# Shaping a nanobody against an ACB domain-containing protein

The target, an ACB domain-containing protein from Dothideomycetidae: MTSALTCILAPHPTNNAKPKQHKVPRPFTHHSTTITNKPQRHFNMVAEQSAEFTKAVEDSRKLKAKPSDDELLKLYGLFKQGTQDPPFEESKVPGTFEFKEKAKRAAWQKIVDEGVTPADAQARYVSLVNELKEKHGYEG

The starting nanobody: QVQLQESGGGLVQAGGSLRLSCAASGSDSSPLQWTWYRQAPGKQREWVATMHPLDMIEYASSVEGRFTLSRDNAKNTVYLQMNSLKPEDTAVYYCNLLGSRGEYWGQGTQVTVSS

A model of the two together, with the target as the first chain:
């Protein structure tokens, strides 16, 4: 549990869940020329990020002490739910012996089961980071 | 806004190594997530690896154990170290950044692994 969250959580789905279909349009031409954004993914898959959420992500990198494994799993689940990239139902299910991946998916599953919307997940992420700043200290 | 530039691709023999770089320039200083994708000729684009906040990293099963994602915050750059390369790793590799103002894509860098 411990190191899996901070260093080498190597969790990922074979991509069926995420990138494939929707996949990326031609990465450079469409992005740089029109409506400023990749039209497809942004509208359908990735949730809008609030300014508070993006600041919280930045702040979490400046904590004076590393969060516990439990705190890291909560942040992971909230981040995944808050961004929907991919949505939970499109994510890889870990194999029987992939206990580190199971822990991450379980943390995310718990949030999904509570009916937490992406916006609520972002707000909870902000609240958790603020709590961690008080608990562990903050360099900024 | 933000521009991503991939580099480090090239021709290498099977079993060899390459290190790809994706350097971000521009004003979005709060990257949320970095992702590498690849696309072989005639195939759909395939997810390779993602770096989440707090360096929680995910890899596709096909590359786990062989590829390592890392970053250098001072240079606003992520790296994909690719070891034990196989001909099936041949593809154009694309970098994606989810930033505070949206998604950004690089132009891609070609990796060719010969047998």
């Amino acid at each position: 549990m411990t190191s899996a969250l901070t260093c080498i959580l190597a969790p990922h789905p074979t991509n069926n869940a995420k990138p494939k279909q929707h996949k990326v349009p031609r990465p450079f031409t469409h992005h740089s020329t029109t409506i400023t954004n990749k039209p497809q993914r942004h509208f359908n898959m990735v949730a809008e990020q609030s300014a508070e959420f993006t600041k919280a992500v930045e702040d979490s990198r400046k904590l004076k002490a590393k969060p516990s494994d439990d705190e890291l799993l909560k942040l992971y689940g909230l981040f995944k739910q808050g961004t929907q990239d991919p949505p939970f139902e499109e994510s890889k299910v870990p194999g029987t012996f992939e206990f580190k991946e199971k822990a991450k998916r379980a943390a995310w599953q718990k949030i999904v089961d509570e009916g937490v919307t992406p916006a609520d997940a972002q707000a909870r992420y902000v609240s958790l980071v603020n709590e961690l700043k008080e608990k562990h200290g903050y360099e900024g | 806004q933000v521009q991503l530039q991939e580099s480090g691709g090239g021709l290498v023999q099977a079993g060899g190594s390459l290190r790809l770089s994706c350097a971000a320039s521009g004003s979005d200083s709060s990257p949320l997530q970095w992702t590498w994708y690849r696309q072989a000729p005639g195939k759909q684009r395939e997810w390779v690896a993602t770096m989440h906040p707090l360096d929680m990293i995910e890899y596709a099963s096909s590359v786990e154990g062989r590829f390592t994602l890392s970053r250098d915050n001072a240079k606003n750059t992520v790296y994909l170290q690719m070891n034990s390369l196989k001909p099936e790793d041949t593809a154009v590799y694309y970098c994606n950044l989810l930033g505070s103002r949206g998604e950004y894509w690089g132009q891609g860098t070609q990796v060719t692994v010969s047998s």

The site is largely helical. Target V57, L72, Y76 and F79 offer nonpolar surface, bordered by the target's charged E58, R61, K80, D85 and K104. The binder meets it mainly through its CDR1 and CDR2 loops, with some help from CDR3.

None of these binders has been made or assayed, so all structures and binding effects are predictions. Numbering is sequential along each chain and follows no antibody scheme. Mutations are always in the binder, and residues are the binder's unless assigned to the target.

## Design 1

Q: L54R, E58W and Y59Q all alter CDR2. L54 rests against target S60 and L72, E58 hydrogen-bonds to target Y76 and forms a salt bridge with target K80, and Y59 has no consistent contact. What happens to binding?

A: The design is predicted to bind much worse than the start, which remains the best design so far. It has no reliable modelled position. Plausibly, arginine is repelled by nearby target R61, while tryptophan gives up an acid suited to the target's lysines.

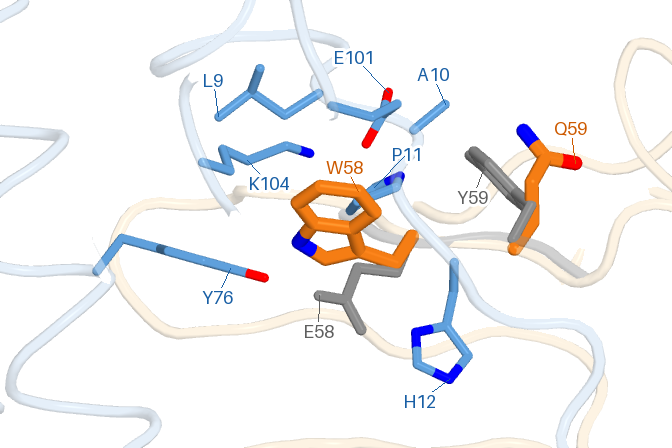
E58W and Y59Q are overlaid on the earlier pose, with old side chains gray, new ones orange, and target residues, including Y76, E101 and K104, blue. Throughout, dashed lines are the polar contacts of just the one model drawn; the description keeps to bonds found in a majority of the models.

## Design 2

Q: L54Y replaces the leucine beside target S60 and L72, and Y104D changes a CDR3 residue with no regular partner. How does the pair fare?

A: It is predicted to diminish binding, so the start is retained. The binding geometry is uncertain. Tyrosine may be too large for the leucine's space, but its effect cannot be separated from that of Y104D.

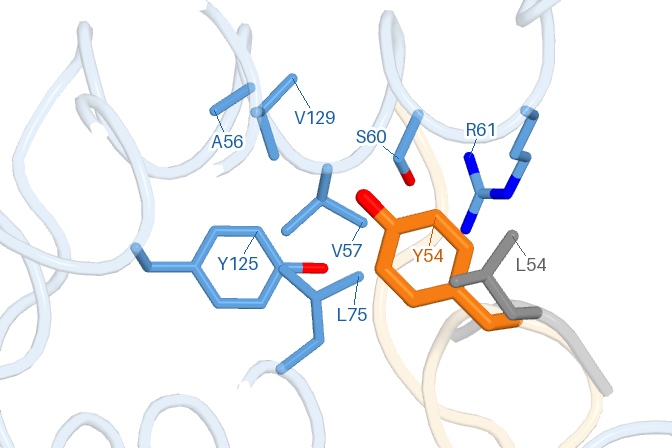
L54Y is overlaid on the earlier pose near target S60, R61 and L75.

## Design 3

Q: In CDR1, D28G replaces a residue without lasting contacts, and S30I replaces a serine hydrogen-bonded to target E58. What follows?

A: Together they are predicted to boost binding greatly, giving a new best design so far. I30 lies against target T54 and E58, while G28 stays unengaged. The binder shifts, and the L32 backbone gains a hydrogen bond to target R61. Burying nonpolar surface may be worth more than the serine's bond, though glycine's flexibility could also help.

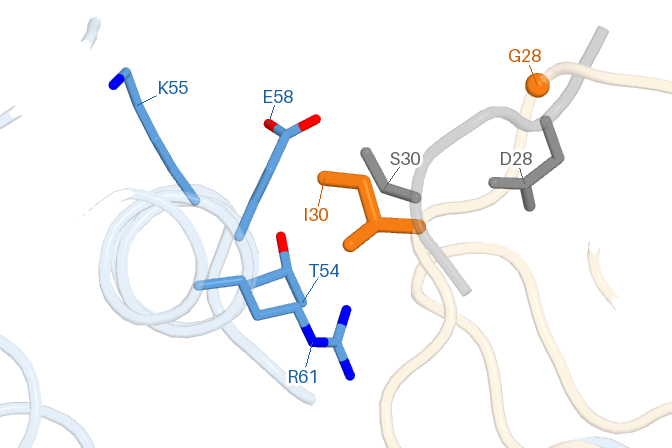
S30I and D28G appear with target T54, K55, E58 and R61.

## Design 4

Q: H52D changes a CDR2 histidine lying against target Y76 and K80. E103T changes a CDR3 glutamate that grazes target K20. What is their effect?

A: This design is predicted to bind much worse and is dropped. D52 has no steady contact, and T103 only brushes target D85. In the shifted complex, L54 reaches target L75 and E58 pairs with target K104, but L32 and Q33 lose their hydrogen bonds to target R61 and D85, and L32 leaves target T54. The losses probably outweigh the gains.

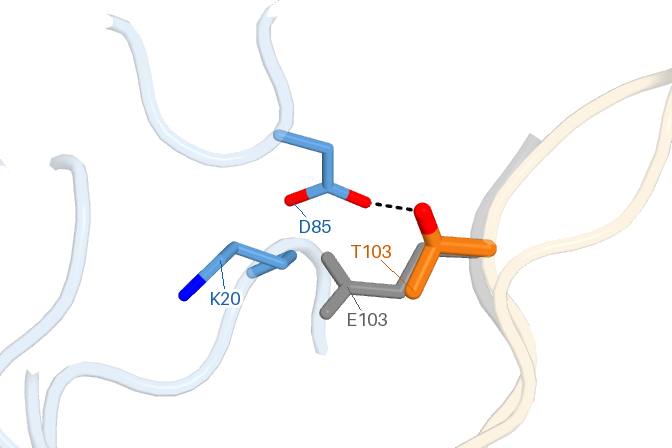
E103T appears near target K20 and D85, with the old binder overlaid on the new pose.

## Design 5

Q: P31E, H52E and M56Y come together. The P31 backbone in CDR1 bonds to target R61, H52 meets target Y76 and K80, and M56 in CDR2 touches target L72, Y76 and K104. How does binding respond?

A: The trio is predicted to diminish binding sharply and is not kept. No dependable complex emerges. A rigid tyrosine may fit less well than flexible methionine, and losing proline may loosen CDR1.

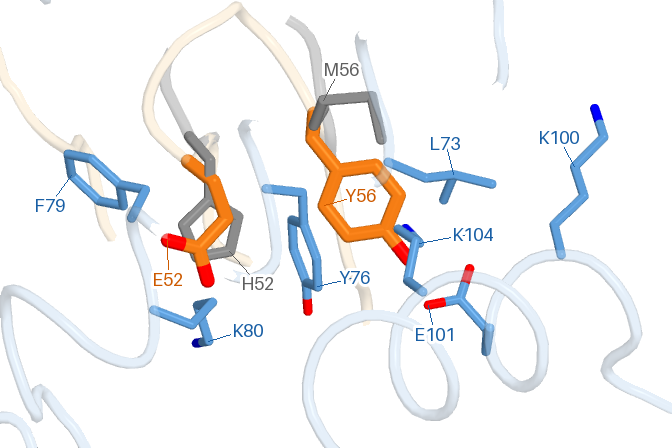
M56Y and H52E are superimposed on the earlier pose beside target Y76, K80 and K104.

## Design 6

Q: S100T adds a methyl group to the CDR3 serine that sits against target T54. What does this do?

A: It is predicted to diminish binding greatly, so serine stays. The binder can no longer be placed with confidence. Since the mutation stands alone, it suggests that this spot has little room for a branched side chain.

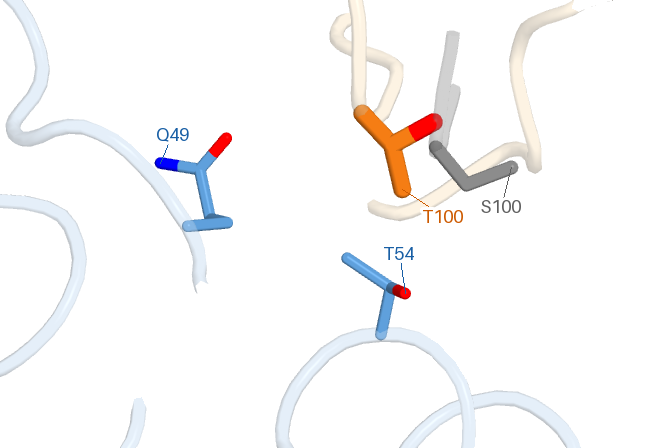
S100T is shown with target Q49 and T54.

## Design 7

Q: I57T puts a smaller, polar side chain on a CDR2 residue whose backbone hydrogen-bonds to target K104. How does the design compare?

A: It is predicted to bind better, and I57T joins D28G and S30I in the best design so far. The backbone bond persists. As the binder shifts, its E58 loses the hydrogen bond to target Y76 but moves away from target E101. Reduced repulsion may help, though the threonine's own contacts do not explain the gain.

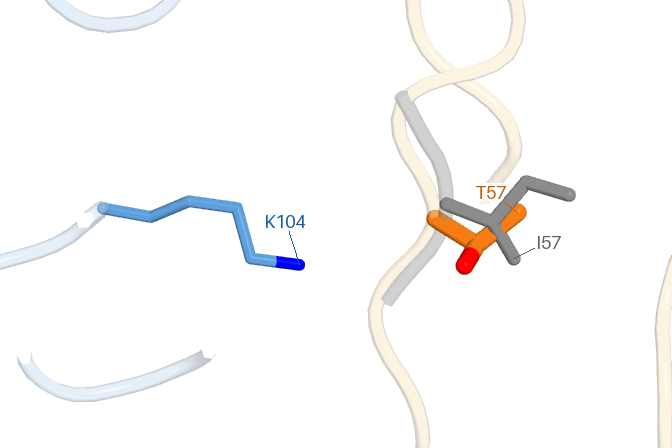
I57T is shown with target K104.

## Design 8

Q: P31I is paired with E103H. P31 bonds through its backbone to target R61, while E103 now touches target C7 and I8 and bonds to the latter's backbone. What results?

A: Predicted binding is essentially unchanged, and neither mutation is adopted. I31 keeps the backbone bond, and H103 hydrogen-bonds to target D85. With a shift, L98 meets target T83 and H52 leaves target F79. These exchanges may simply cancel.

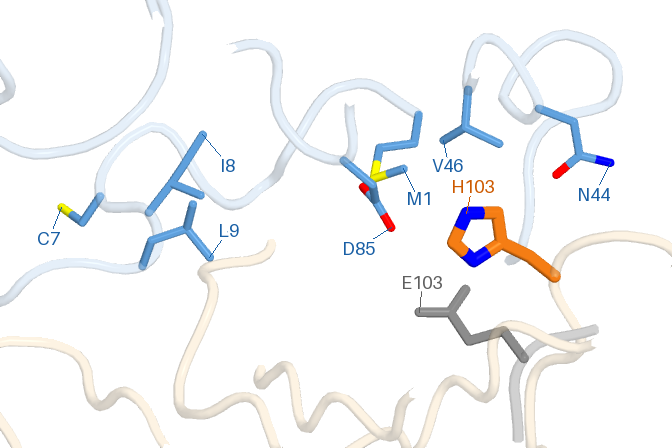
E103H appears among target C7, I8 and D85.

## Design 9

Q: What do L32E, Q33F and T50H do? In CDR1, L32 nestles among target Q49, T54, V57 and F79, its backbone bonded to target R61. Q33 touches target F79 and hydrogen-bonds to target D85. T50 in CDR2 has no stable contact.

A: They are predicted to diminish binding severely and are discarded. The complex is too uncertain to read. Glutamate probably pays heavily for entering a partly nonpolar patch, and phenylalanine cannot supply glutamine's hydrogen bond.

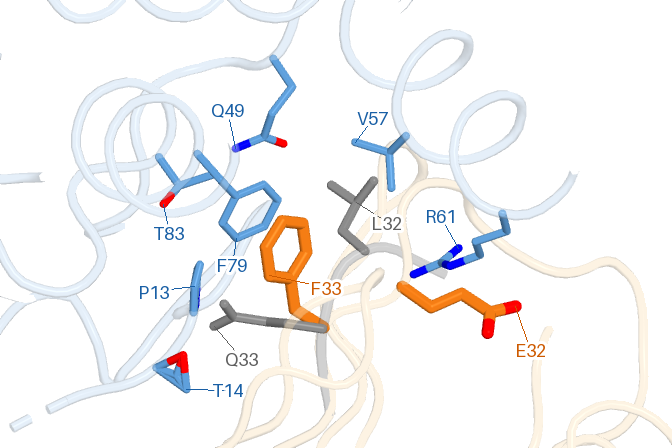
Q33F and L32E are overlaid on the earlier pose near target Q49, V57 and F79.

## Design 10

Q: Q33T, L54V and S100H span all three loops. Q33 engages target F79 and D85, L54 meets target S60 and L72, and S100 adjoins target T54. What is the outcome?

A: The design is predicted to bind much worse and is set aside, with no trustworthy placement. Threonine and valine may be too short to reach the old partners, and histidine may crowd position 100, as threonine seems to.

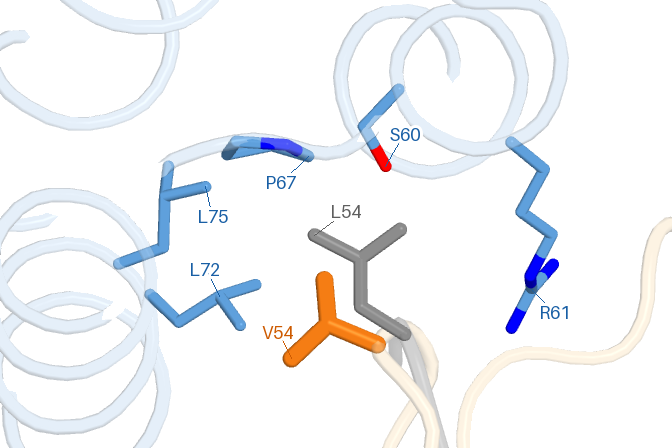
L54V is superimposed on the earlier pose beside target S60, L72 and L75.

## Design 11

Q: L54N swaps the leucine against target S60 and L72 for a polar residue of similar shape. How does it fare?

A: The mutation is predicted to diminish binding greatly, so leucine remains. No convincing pose is found. With CDR2 as it stands, the loop seems to depend on leucine's nonpolar contact.

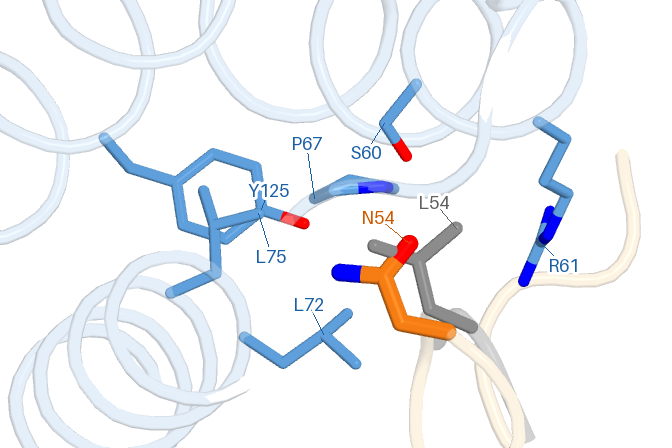
L54N is overlaid on the earlier pose near target S60, R61 and L72.

## Design 12

Q: I30T alters the residue against target T54 and E58, and E103T alters the one engaging target C7 and I8. What happens?

A: The binder is predicted to bind worse, and both mutations are left behind. T30 touches and hydrogen-bonds to target E58 but loses target T54, while T103 finds no regular partner. The shift restores the bond from binder E58 to target Y76, yet breaks the one from L32 to target R61. This fits a preference for isoleucine at 30, although E103T may contribute.

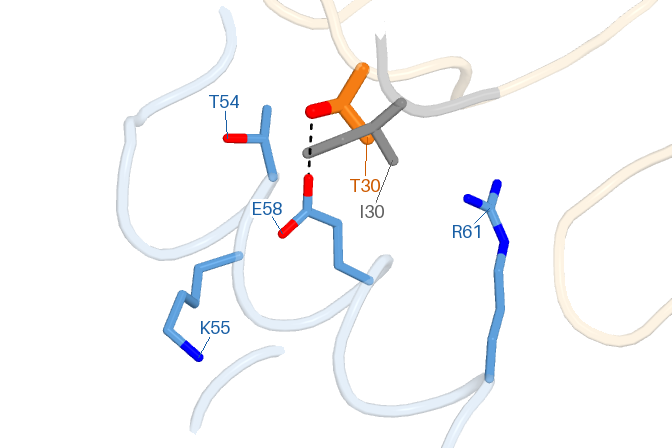
I30T appears with target T54, K55, E58 and R61.

## Design 13

Q: H52D, L54N and E58D rework CDR2. H52 touches target Y76, F79 and K80, hydrogen-bonding to that lysine. L54 meets target S60 and L72, and E58 forms a salt bridge with target K80. What do they do together?

A: They are predicted to boost binding, and all three enter the best design so far. D52 lies against target Y76 and F79. N54 hydrogen-bonds to target S60 and still touches target L72. D58 bonds to target Y76 and pairs with target K104, despite lying near target E101. In the shifted pose, P53 replaces P31 and L32 as the backbone partner of target R61.

H52D and L54N each appear earlier in designs predicted to bind much worse. The likely lesson is that neighboring mutations can reseat a loop and change what each position prefers.

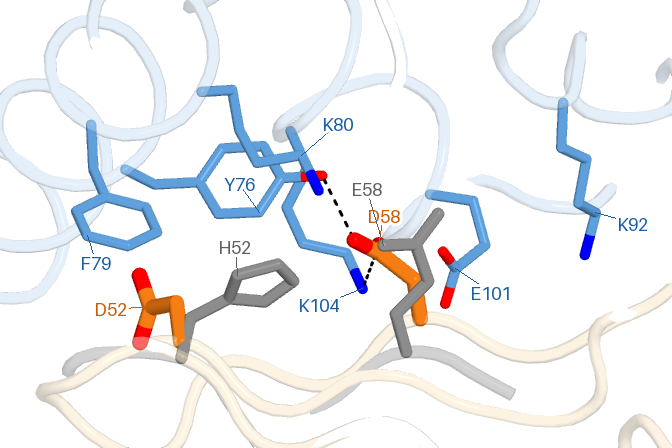
E58D and H52D are shown with target Y76, F79, K80 and K104.

## Design 14

Q: D58M replaces the aspartate that bonds to target Y76, pairs with target K104 and sits near the like-charged target E101. How does binding respond?

A: Methionine is predicted to diminish binding steeply, so D58 is kept. The binder's position becomes uncertain. The salt bridge and hydrogen bond apparently matter more than any relief from repulsion.

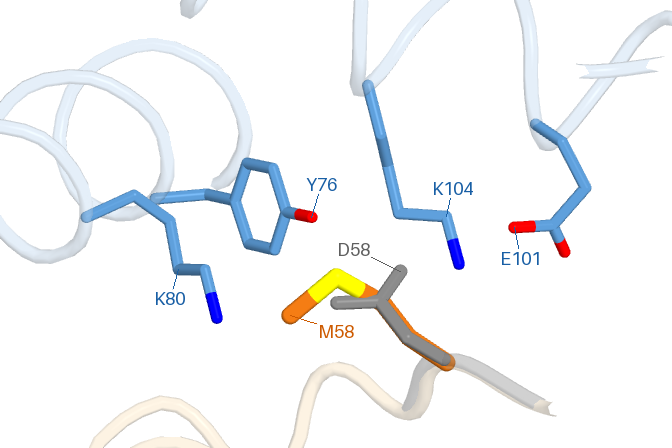
D58M is overlaid on the earlier pose beside target Y76, K80, E101 and K104.

## Design 15

Q: L32F puts an aromatic ring where leucine contacts target Q49, T54, V57 and F79. What is the effect?

A: This design is predicted to bind much worse, and leucine stays. The binder adopts a different pose, in which F32 keeps target V57 and F79 but trades target Q49 and T54 for target Y76 and Y125. The ring is probably too bulky for the original arrangement.

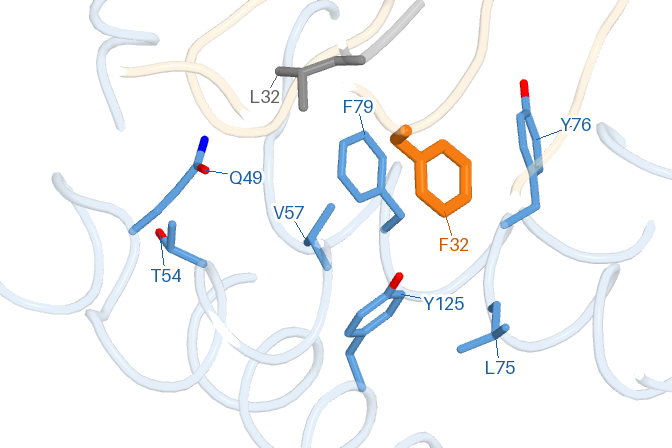
L32F appears among target V57, Y76, F79 and Y125.

## Design 16

Q: What follows from I30N, N54L and D55N? I30 rests on target T54 and E58, N54 bonds to target S60 and touches target L72, and D55 in CDR2 forms a salt bridge with target R61.

A: The set is predicted to diminish binding greatly and is rejected. No reliable structure is available, but losing a nonpolar contact, a hydrogen bond and a charge pair could each hurt. Leucine at 54 need not suit the reworked loop.

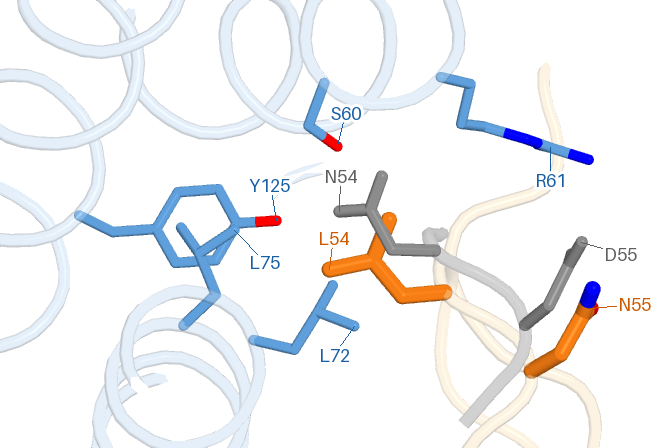
N54L and D55N are superimposed on the earlier pose near target S60, R61 and L72.

## Design 17

Q: I30L, N54F and T57N are combined. I30 contacts target T54 and E58, N54 engages target S60 and L72, and the T57 backbone bonds to target K104. How does the design compare?

A: It is predicted to bind much worse, leaving the best design so far in place. Its docking is unresolved. Phenylalanine cannot keep the hydrogen bond to target S60 and may crowd the site, though the other mutations could share the cost.

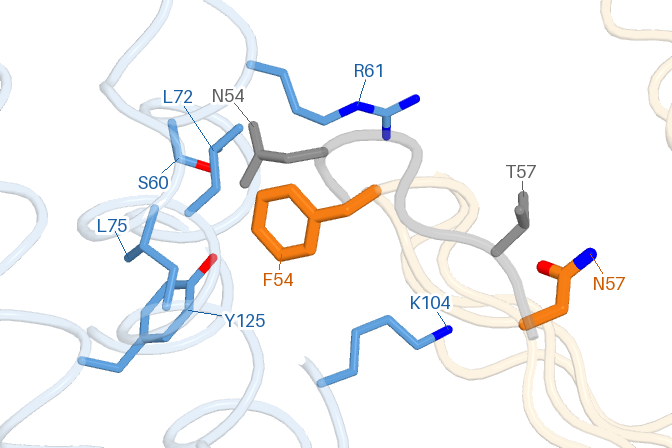
N54F and T57N are overlaid on the earlier pose near target S60, L72 and K104.

## What this target wants from a binder

The overall best is design 13, which carries D28G, S30I, H52D, L54N, I57T and E58D. It is predicted to bind much better than the start, through a confidently modelled interface.

Its sequence: QVQLQESGGGLVQAGGSLRLSCAASGSGSIPLQWTWYRQAPGKQREWVATMDPNDMTDYASSVEGRFTLSRDNAKNTVYLQMNSLKPEDTAVYYCNLLGSRGEYWGQGTQVTVSS

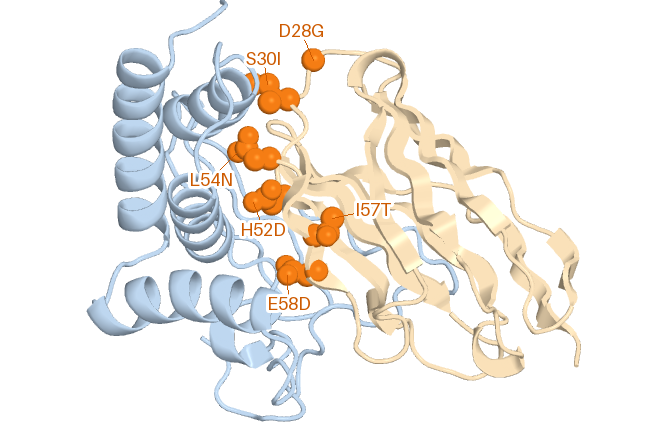
The final complex shows the target in pale blue and the binder in pale orange, with side chains that differ from the start as orange spheres.

In CDR1, the predictions favor isoleucine at 30 against target T54 and E58, leucine at 32 against target V57 and F79, and glutamine at 33 to hydrogen-bond with target K80 and D85. In CDR3, they favor a small serine at 100.

In CDR2, they favor acids facing the target's basic residues: D55 with target R61 and D58 with target K104. P53 and M56 supply nonpolar contact, and threonine is preferred to isoleucine at 57. D52, N54 and D58 are favored as a set, since asparagine at 54 alone is predicted to diminish binding.

The predictions argue most directly against an aromatic ring at 32, methionine in place of the acid at 58, and extra bulk at 100. Large residues at 54, a charge at 32 and polar residues at 30 also look unfavorable, though that evidence comes only from combined mutations.